Designing a miniprotein against EsaB

A valine on a strand of EsaB offers a partner two things at once: backbone groups for hydrogen bonding and a greasy side chain to lean against. EsaB, our target, is a type VII secretion protein from Staphylococcus pettenkoferi, and the binder is a 79-residue miniprotein. All structures here are modeled rather than measured, so read every effect on binding as a prediction.

Target sequence: MINHKKVSIDFTNYGHDIYDLVIPLSITLKKLISLVIEDLELTIYILPNKAEILGKNILINENEYLSDTQIANGDIIKFI

Starting binder: SNMKKMRKKMRKKIRKAIKKAKKKLKLKKLLEGEEEDEESNAIAFTVPNPKGRPIILIVFGDEDDEEVEEKKLKVLMNN

The predicted pose of the binder on its target:
């Protein structure tokens, strides 16, 4: 059964905002990035390829599935 | 109560957003070709949140619409 997590993503390093999401974990970080950019029609000239879970000192690379990470409800995922 | 009316109105908005997102995914697959991995069926849509920031839902396009609607309603009502 697919479980969803309620998280925030922080695009402020790329000139955008913090957004609230409800996401499945069976996607890669790269897919998450592309879906959000497309949905919000964000203008980004350099695509993020990694993120940090704030407060947990955990780095996520773009090819990692979110299910292989320790993402939990309420986490803030900052694109570096 | 006003909460029941708001919940009903929000359910309709969520349903419309899901249908729009599924149409967009279908068109994208037709124009660009279908990738075979499971994540290629993921769709995203944004719904307004009357008490906070808008929320982006990511679901799979093969999920039942009623199930997706209820998941989103739970998120909105918990905010």
């Amino acid at each position: 059964m697919i479980n969803h997590k309620k998280v925030s993503i922080d695009f402020t390093n790329y000139g955008h905002d913090i957004y609230d999401l409800v996401i499945p974990l069976s996607i890669t970080l790269k897919k998450l990035i592309s879906l959000v950019i497309e949905d919000l029609e964000l203008t980004i000239y350099i695509l993020p390829n990694k993120a940090e879970i704030l407060g947990k000192n955990i780095l996520i690379n773009e090819n990692e599935y979110l299910s292989d990470t320790q993402i939990a409800n309420g986490d803030i995922i900052k694109f570096i | 109560s006003n909460m029941k009316k708001m919940r009903k109105k929000m359910r309709k908005k969520i349903r419309k957003a899901i249908k729009k997102a599924k149409k967009k995914l279908k068109l994208k697959k037709l124009l660009e070709g279908e990738e075979e991995d499971e994540e290629s069926n993921a769709i995203a849509f944004t719904v307004p949140n009357p008490k906070g920031r808008p929320i982006i839902l990511i679901v799979f396009g093969d999920e039942d619409d009623e199930e997706v609607e209820e998941k989103k309603l739970k998120v909105l009502m918990n905010n």

That valine is the target's Val22. The binder's second strand runs alongside it, with Ile56 and Ile58 making backbone hydrogen bonds, while the binder's first strand faces the target's helical Leu35 and Asp39. Each mutant below is made from the incumbent, the best design so far, and is set aside unless it does better. Mutations always refer to the binder.

What happens with Glu39→Leu + Ile58→Val? Predicted binding is about unchanged. In a binder loop, Leu39 gives up glutamate's hydrogen bonds to the target's Thr28 but reaches Tyr65 and makes a backbone hydrogen bond with Lys31. The shorter Val58 stays paired with the target's Val22 while losing Leu35 and a backbone bond to His4. Gains and losses may cancel.

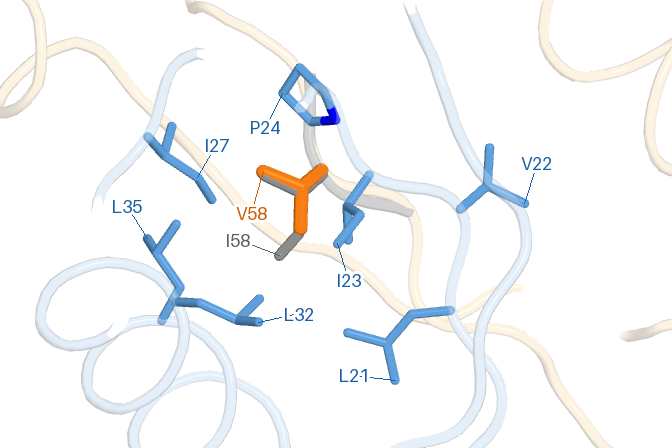
Ile58→Val near the target's Val22, Ile23, Pro24 and Leu35, with the old side chain gray, the new one orange and target residues blue. Here and below, any dashes link polar atoms that lie close in one sampled model; the discussion ignores those that don't recur across predictions.

How does Phe45→Val + Val59→Trp fare? It is expected to enhance affinity and becomes the incumbent. Before and after, these strand positions only graze the target, at Asp39 and His4 respectively. Elsewhere, the binder's Phe60, Leu76 and Asn79 gain contacts with the target's Ser26, His4 and Lys6, though Ile55 leaves Asp20. The benefit may be indirect, through how the binder's sheet sits.

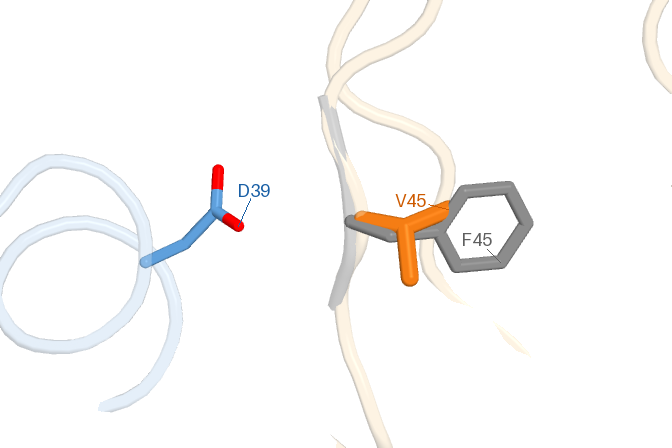
Phe45→Val beside the target's Asp39.

Next, what about Glu39→Thr + Arg53→His? This mutant is predicted to impair binding. Thr39 still meets the target's Ile27 and Lys31 but makes no hydrogen bonds to Thr28. In another loop, Arg53 had formed a salt bridge with the target's Asp20 and a hydrogen bond to the Ile18 backbone; histidine, shorter and mostly uncharged, keeps neither. Either loss could matter.

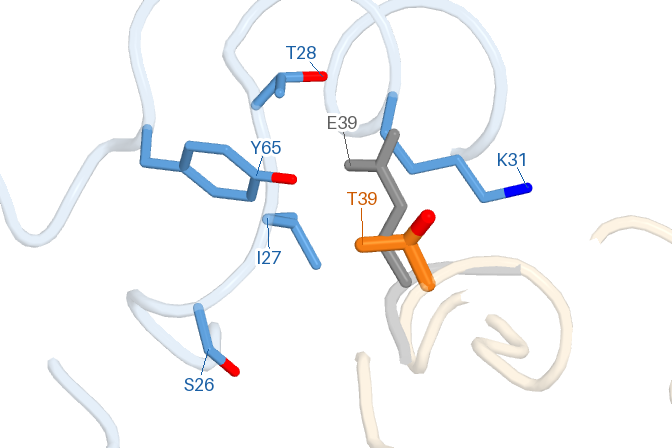
Glu39→Thr with the target's Ile27, Thr28 and Lys31.

What does Leu57→Glu + Asn79→Gln do? The pair is predicted to be harmful. Glu57 still lies against the target's Val22, but a charged group is probably a poor neighbor for that hydrocarbon. At the binder's C-terminus, Gln79 loses the backbone hydrogen bond to the target's Lys6, and the recently gained contacts with Ser26 and His4 also disappear.

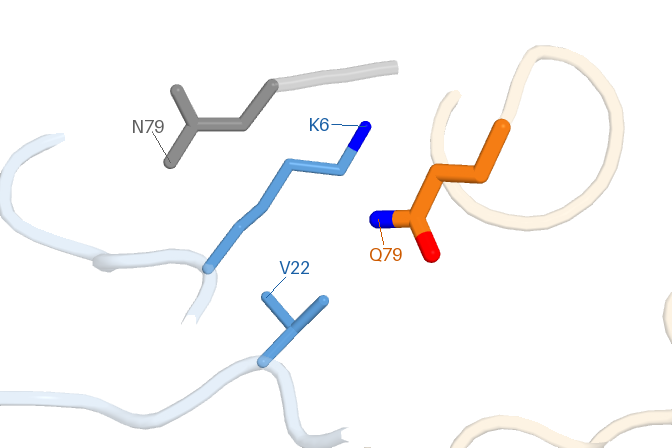
Asn79→Gln near the target's Lys6 and Val22, with the old binder laid onto the new pose.

Suppose we try Glu39→Ile + Thr46→Tyr? Expected affinity falls sharply. The mutant cannot be placed reliably on the target, so its contacts are unknown. Isoleucine lacks the carboxylate that faced the target's Thr28, and tyrosine is far bulkier than the threonine that hydrogen-bonded to the target's Asp39. Since leucine was tolerated at binder position 39, tyrosine is a plausible, though unproven, culprit.

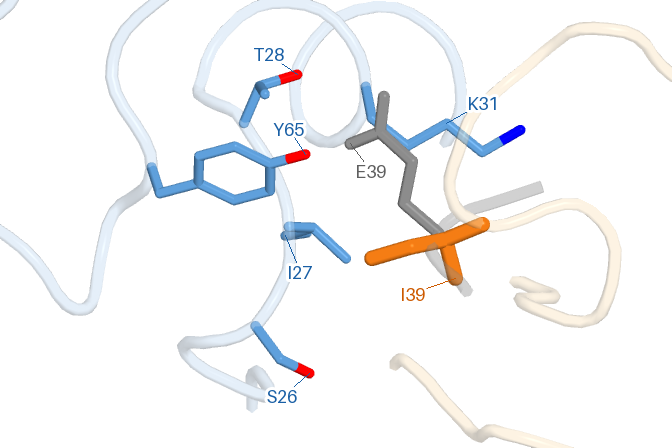
Glu39→Ile with the target's Ile27, Thr28 and Lys31.

Where does Val45→Arg + Ile55→Met lead? It is predicted to impair binding severely. Arg45 forms no salt bridge with the target's nearby Asp39, and Met55 moves from the target's Leu21 to Lys6 and Asp20. The salt bridge between the binder's Lys28 and the target's Glu38 also goes. Both mutations remove β-branched residues, which suit strands, so the sheet may be less well supported.

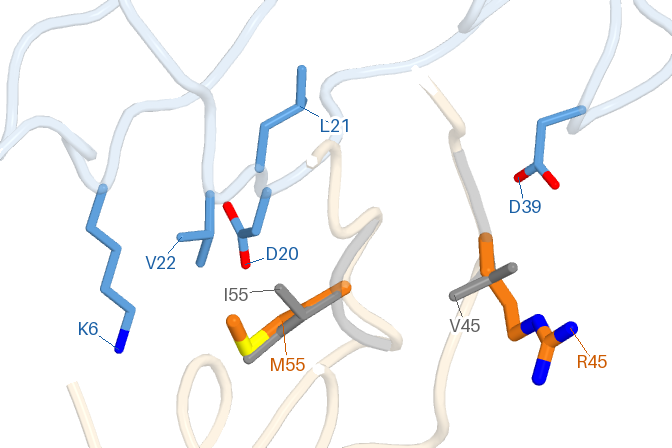
Ile55→Met + Val45→Arg among the target's Lys6, Asp20, Leu21 and Asp39.

And Glu39→Asp + Ala42→Leu? These mutations are expected to reduce affinity. Aspartate keeps the charge but is one carbon shorter, and it retains only the target's Lys31, losing Ile27 and Thr28. On the first strand, Leu42 presses against the target's Ile27, Lys31 and Leu35, which alanine only skimmed. Yet the binder's Phe60 loses Ser26 and Ile27, so the added bulk may displace existing packing.

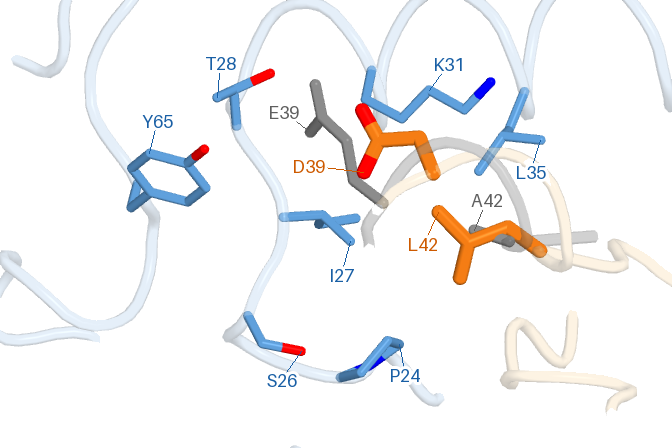
Glu39→Asp + Ala42→Leu facing the target's Ile27, Thr28, Lys31 and Leu35.

What comes of Leu57→Phe + Glu67→Asp? This mutant is predicted to improve binding greatly and takes over as incumbent. Phe57 rests on the target's Val22, as leucine did, and its broad ring may cover that side chain better. Position 67, in the second helix, has no lasting target contact either way. The binder's Lys24 and Ile55 also pick up the target's Glu38 and Asp20. Phenylalanine is the likelier contributor, but it is not tested alone.

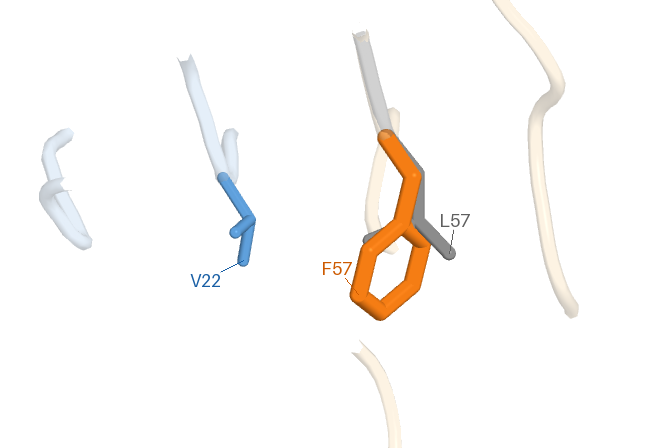
Leu57→Phe against the target's Val22.

How about Thr46→Asn + Ile58→Trp? The change is predicted to be very harmful, and no dependable binding pose emerges. Ile58 had nestled among the target's Ile23, Pro24 and Leu35, where tryptophan may simply not fit. Asparagine can hydrogen-bond, but may not reproduce threonine's geometry toward the target's Asp39.

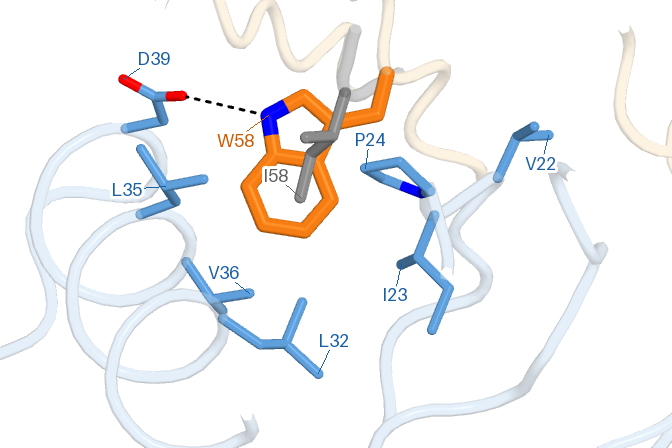
Ile58→Trp amid the target's Val22, Ile23, Pro24 and Leu35.

What follows from Arg53→Met + Phe60→Thr? A large drop in affinity is expected. Methionine is long but uncharged, so the salt bridge to the target's Asp20 vanishes. At the other end of the binder's second strand, Phe60 had covered the target's Pro24, Ser26 and Ile27, which little threonine only brushes. Both ends of the strand appear to lose their hold.

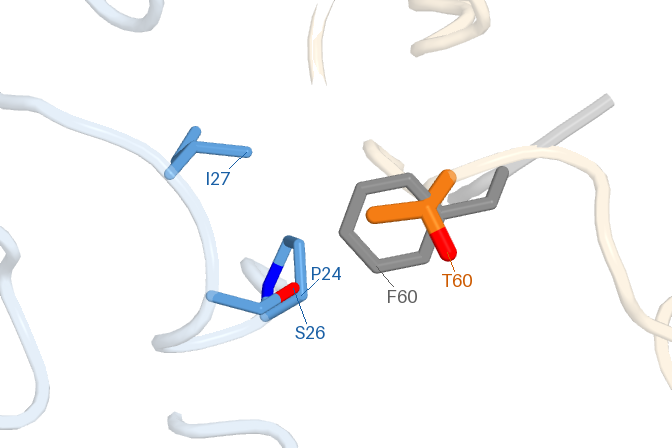
Phe60→Thr opposite the target's Pro24, Ser26 and Ile27.

Now consider Val75→Phe + Leu76→Ile: which way does it go? It is predicted to impair binding. In the second helix, Phe75 keeps the target's Met1 and adds Val22, but Ile76 loses leucine's contacts with Met1 and His4. The binder's Asn79 also lets go of Lys6. Isoleucine branches closer to the backbone than leucine, which may cost it the necessary reach.

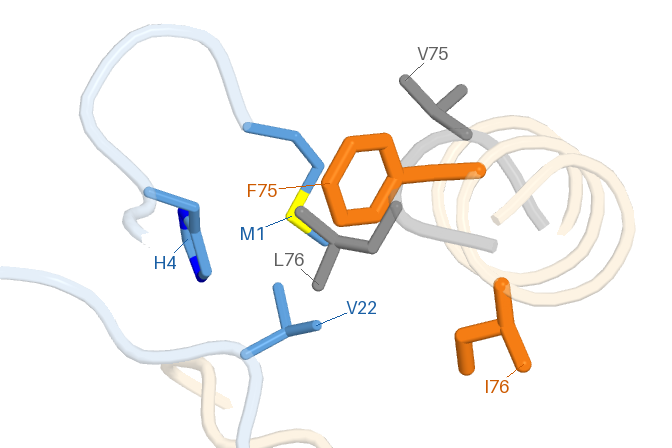
Val75→Phe + Leu76→Ile near the target's Met1, His4 and Val22.

What is the effect of Lys20→Phe + Glu38→Gln? The pair is predicted to be harmless but no better, so the incumbent stays. The binder's Lys20, in the first helix, only skirted the target's Glu41, and phenylalanine finds no steady partner. Loop position 38 stays at the fringe of the target's Ser26. The binder's Lys24 loses the target's Glu38 at little apparent cost, suggesting that this rim contributes little.

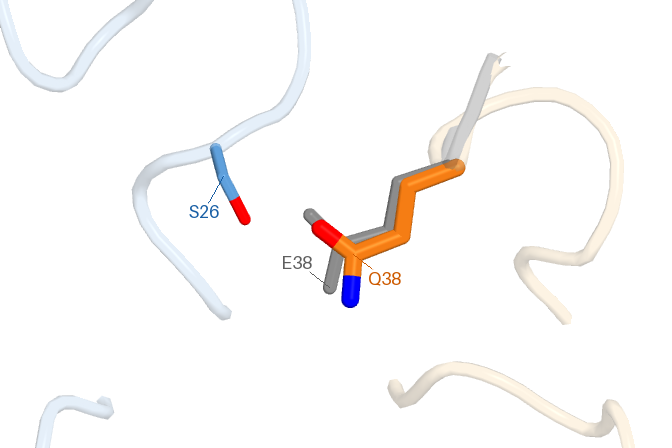
Glu38→Gln beside the target's Ser26.

What if the mutations are Ala42→Val + Leu76→Glu? They are expected to reduce affinity substantially. Val42 gains the target's Ile27 and Leu35, but the binder's Phe60 loses Ile27, echoing the leucine mutant at position 42. Glu76 abandons the target's Met1 and His4, and a new contact from the binder's Lys71 to Met1 evidently does not compensate. Crowding and lost hydrophobic cover could both contribute.

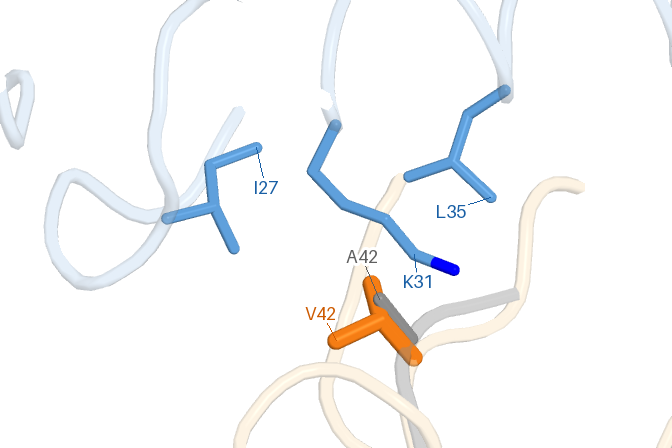
Ala42→Val with the target's Ile27, Lys31 and Leu35.

How does Arg53→Ser + Phe60→Leu compare? Predicted binding is much weaker. Serine has neither the length nor the charge to hold the target's Asp20. Leu60 remains hydrophobic but covers only the target's Pro24, releasing Ser26 and Ile27, which suggests that the ring's breadth matters. The binder's Lys72 and Leu76 find the target's Ile2 without rescuing the design.

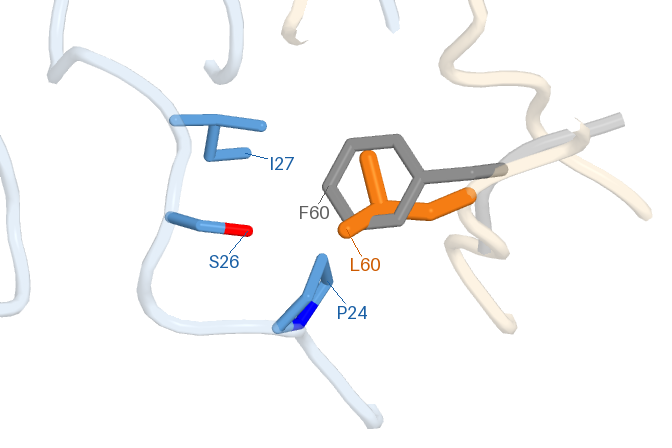
Phe60→Leu by the target's Pro24, Ser26 and Ile27.

Then what of Glu39→Lys + Phe60→Leu? This combination is predicted to be highly harmful. Leu60 again reaches only the target's Pro24, this time with the binder's Arg53 still present. Lys39 keeps the target's Ile27 but loses Thr28 and Lys31, and its positive charge is probably unwelcome near that lysine. Both mutations thin the contacts around the same target loop.

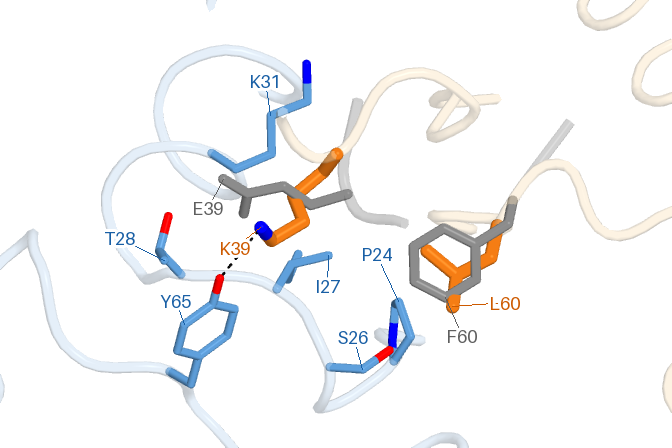
Glu39→Lys + Phe60→Leu around the target's Pro24, Ile27, Thr28 and Lys31.

What should we expect from Val45→Lys + Ile55→Asn? It is predicted to impair binding badly, leaving no trustworthy model of the complex. Ile55 had lain against the target's Asp20 and Leu21, whereas asparagine is polar and a poor strand former. Val45 hardly met the target. As with arginine and methionine at these positions, a disturbed binder sheet is a possible cause.

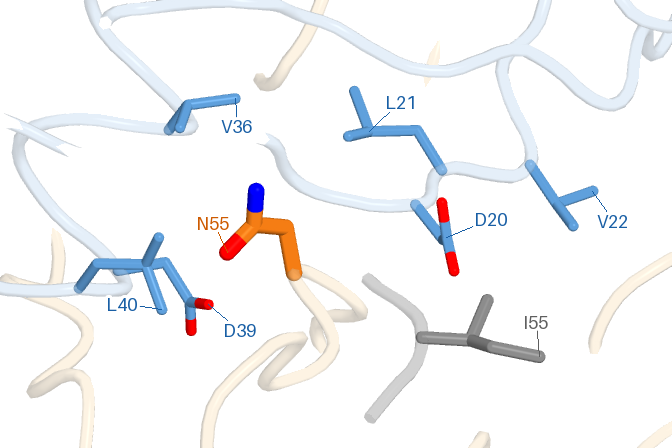
Ile55→Asn near the target's Asp20 and Leu21, with the mutant laid onto the earlier design's pose.

How does Lys28→Gln + Arg53→Met turn out? Expected affinity is greatly reduced. In the incumbent, the binder's helical Lys28 sits close to the target's Lys31, so neutral glutamine ought, if anything, to ease repulsion. Met53 once more forfeits the salt bridge to the target's Asp20, making it the stronger suspect.

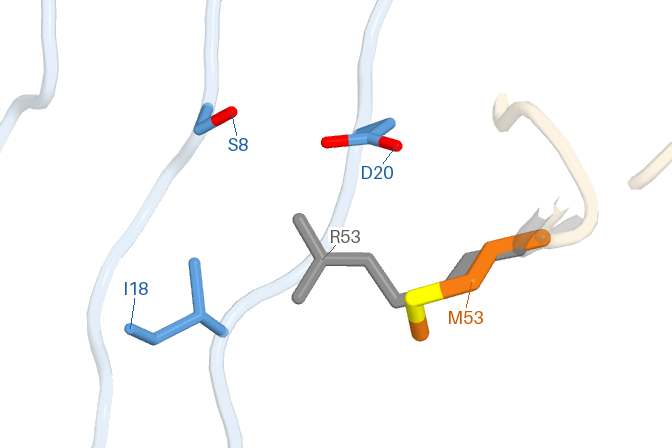
Arg53→Met with the target's Ser8, Ile18 and Asp20.

What about Arg53→His + Trp59→Asn? The mutant is predicted to be harmful. Histidine again fails to bridge to the target's Asp20. Asn59, like tryptophan, only grazes the target's His4, yet the binder's Phe60, Leu76 and Asn79 lose the very contacts that arrived with Phe45→Val + Val59→Trp. That fits a supporting role for tryptophan, although other mutants lose those contacts too.

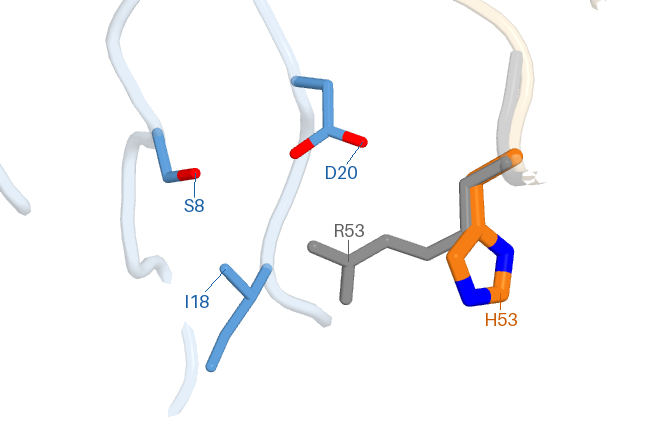
Arg53→His with the target's Ser8, Ile18 and Asp20.

Where does Ile56→Val + Ile58→Arg leave us? It is expected to reduce affinity drastically, and the binder has no credible placement. These positions supplied the backbone pairing with the target's Asp20 and Val22. Valine shortens the side chain that reached the target's Leu21 and Leu40, while arginine would force a charge among Ile23, Pro24 and Leu35, probably the greater disruption.

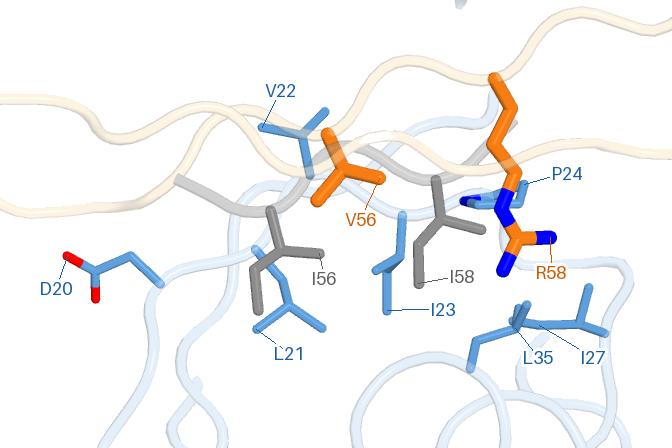
Ile58→Arg + Ile56→Val along the target's Leu21, Val22, Ile23 and Leu35, with the mutant laid onto the earlier design's pose.

The best design therefore carries Phe45→Val + Val59→Trp + Leu57→Phe + Glu67→Asp. Its interface is modeled with confidence, and it is predicted to bind far better than the starting design.

Final binder: SNMKKMRKKMRKKIRKAIKKAKKKLKLKKLLEGEEEDEESNAIAVTVPNPKGRPIIFIWFGDEDDEDVEEKKLKVLMNN

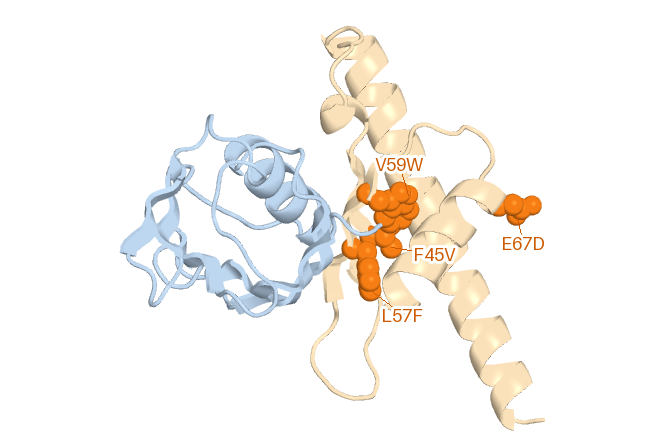
The final complex, with the target pale blue, the binder pale orange and side chains that differ from the start as orange spheres.

What does EsaB want from a binder? The predictions favor a strand paired with the target's Asp20 and Val22, carrying medium-sized, branched hydrophobic residues at binder positions 55, 56 and 58. They favor an aromatic ring at 57 over the target's Val22, and another at 60 across Pro24, Ser26 and Ile27. Around this core, they favor the binder's Arg53 for the target's Asp20, Thr46 for Asp39, and Leu76 for Met1 and His4. Glutamate at binder position 39 suits the target's Thr28 and Lys31, though leucine was tolerated in one pairing. The binder's Val45 and Trp59 may help indirectly.

Because mutations came in pairs, individual blame remains an inference. Still, the predictions argue against charge at binder positions 45, 57, 58 and 76, extra bulk at 42, 46 and 58, a smaller side chain at 60, and any of the tested replacements for Arg53.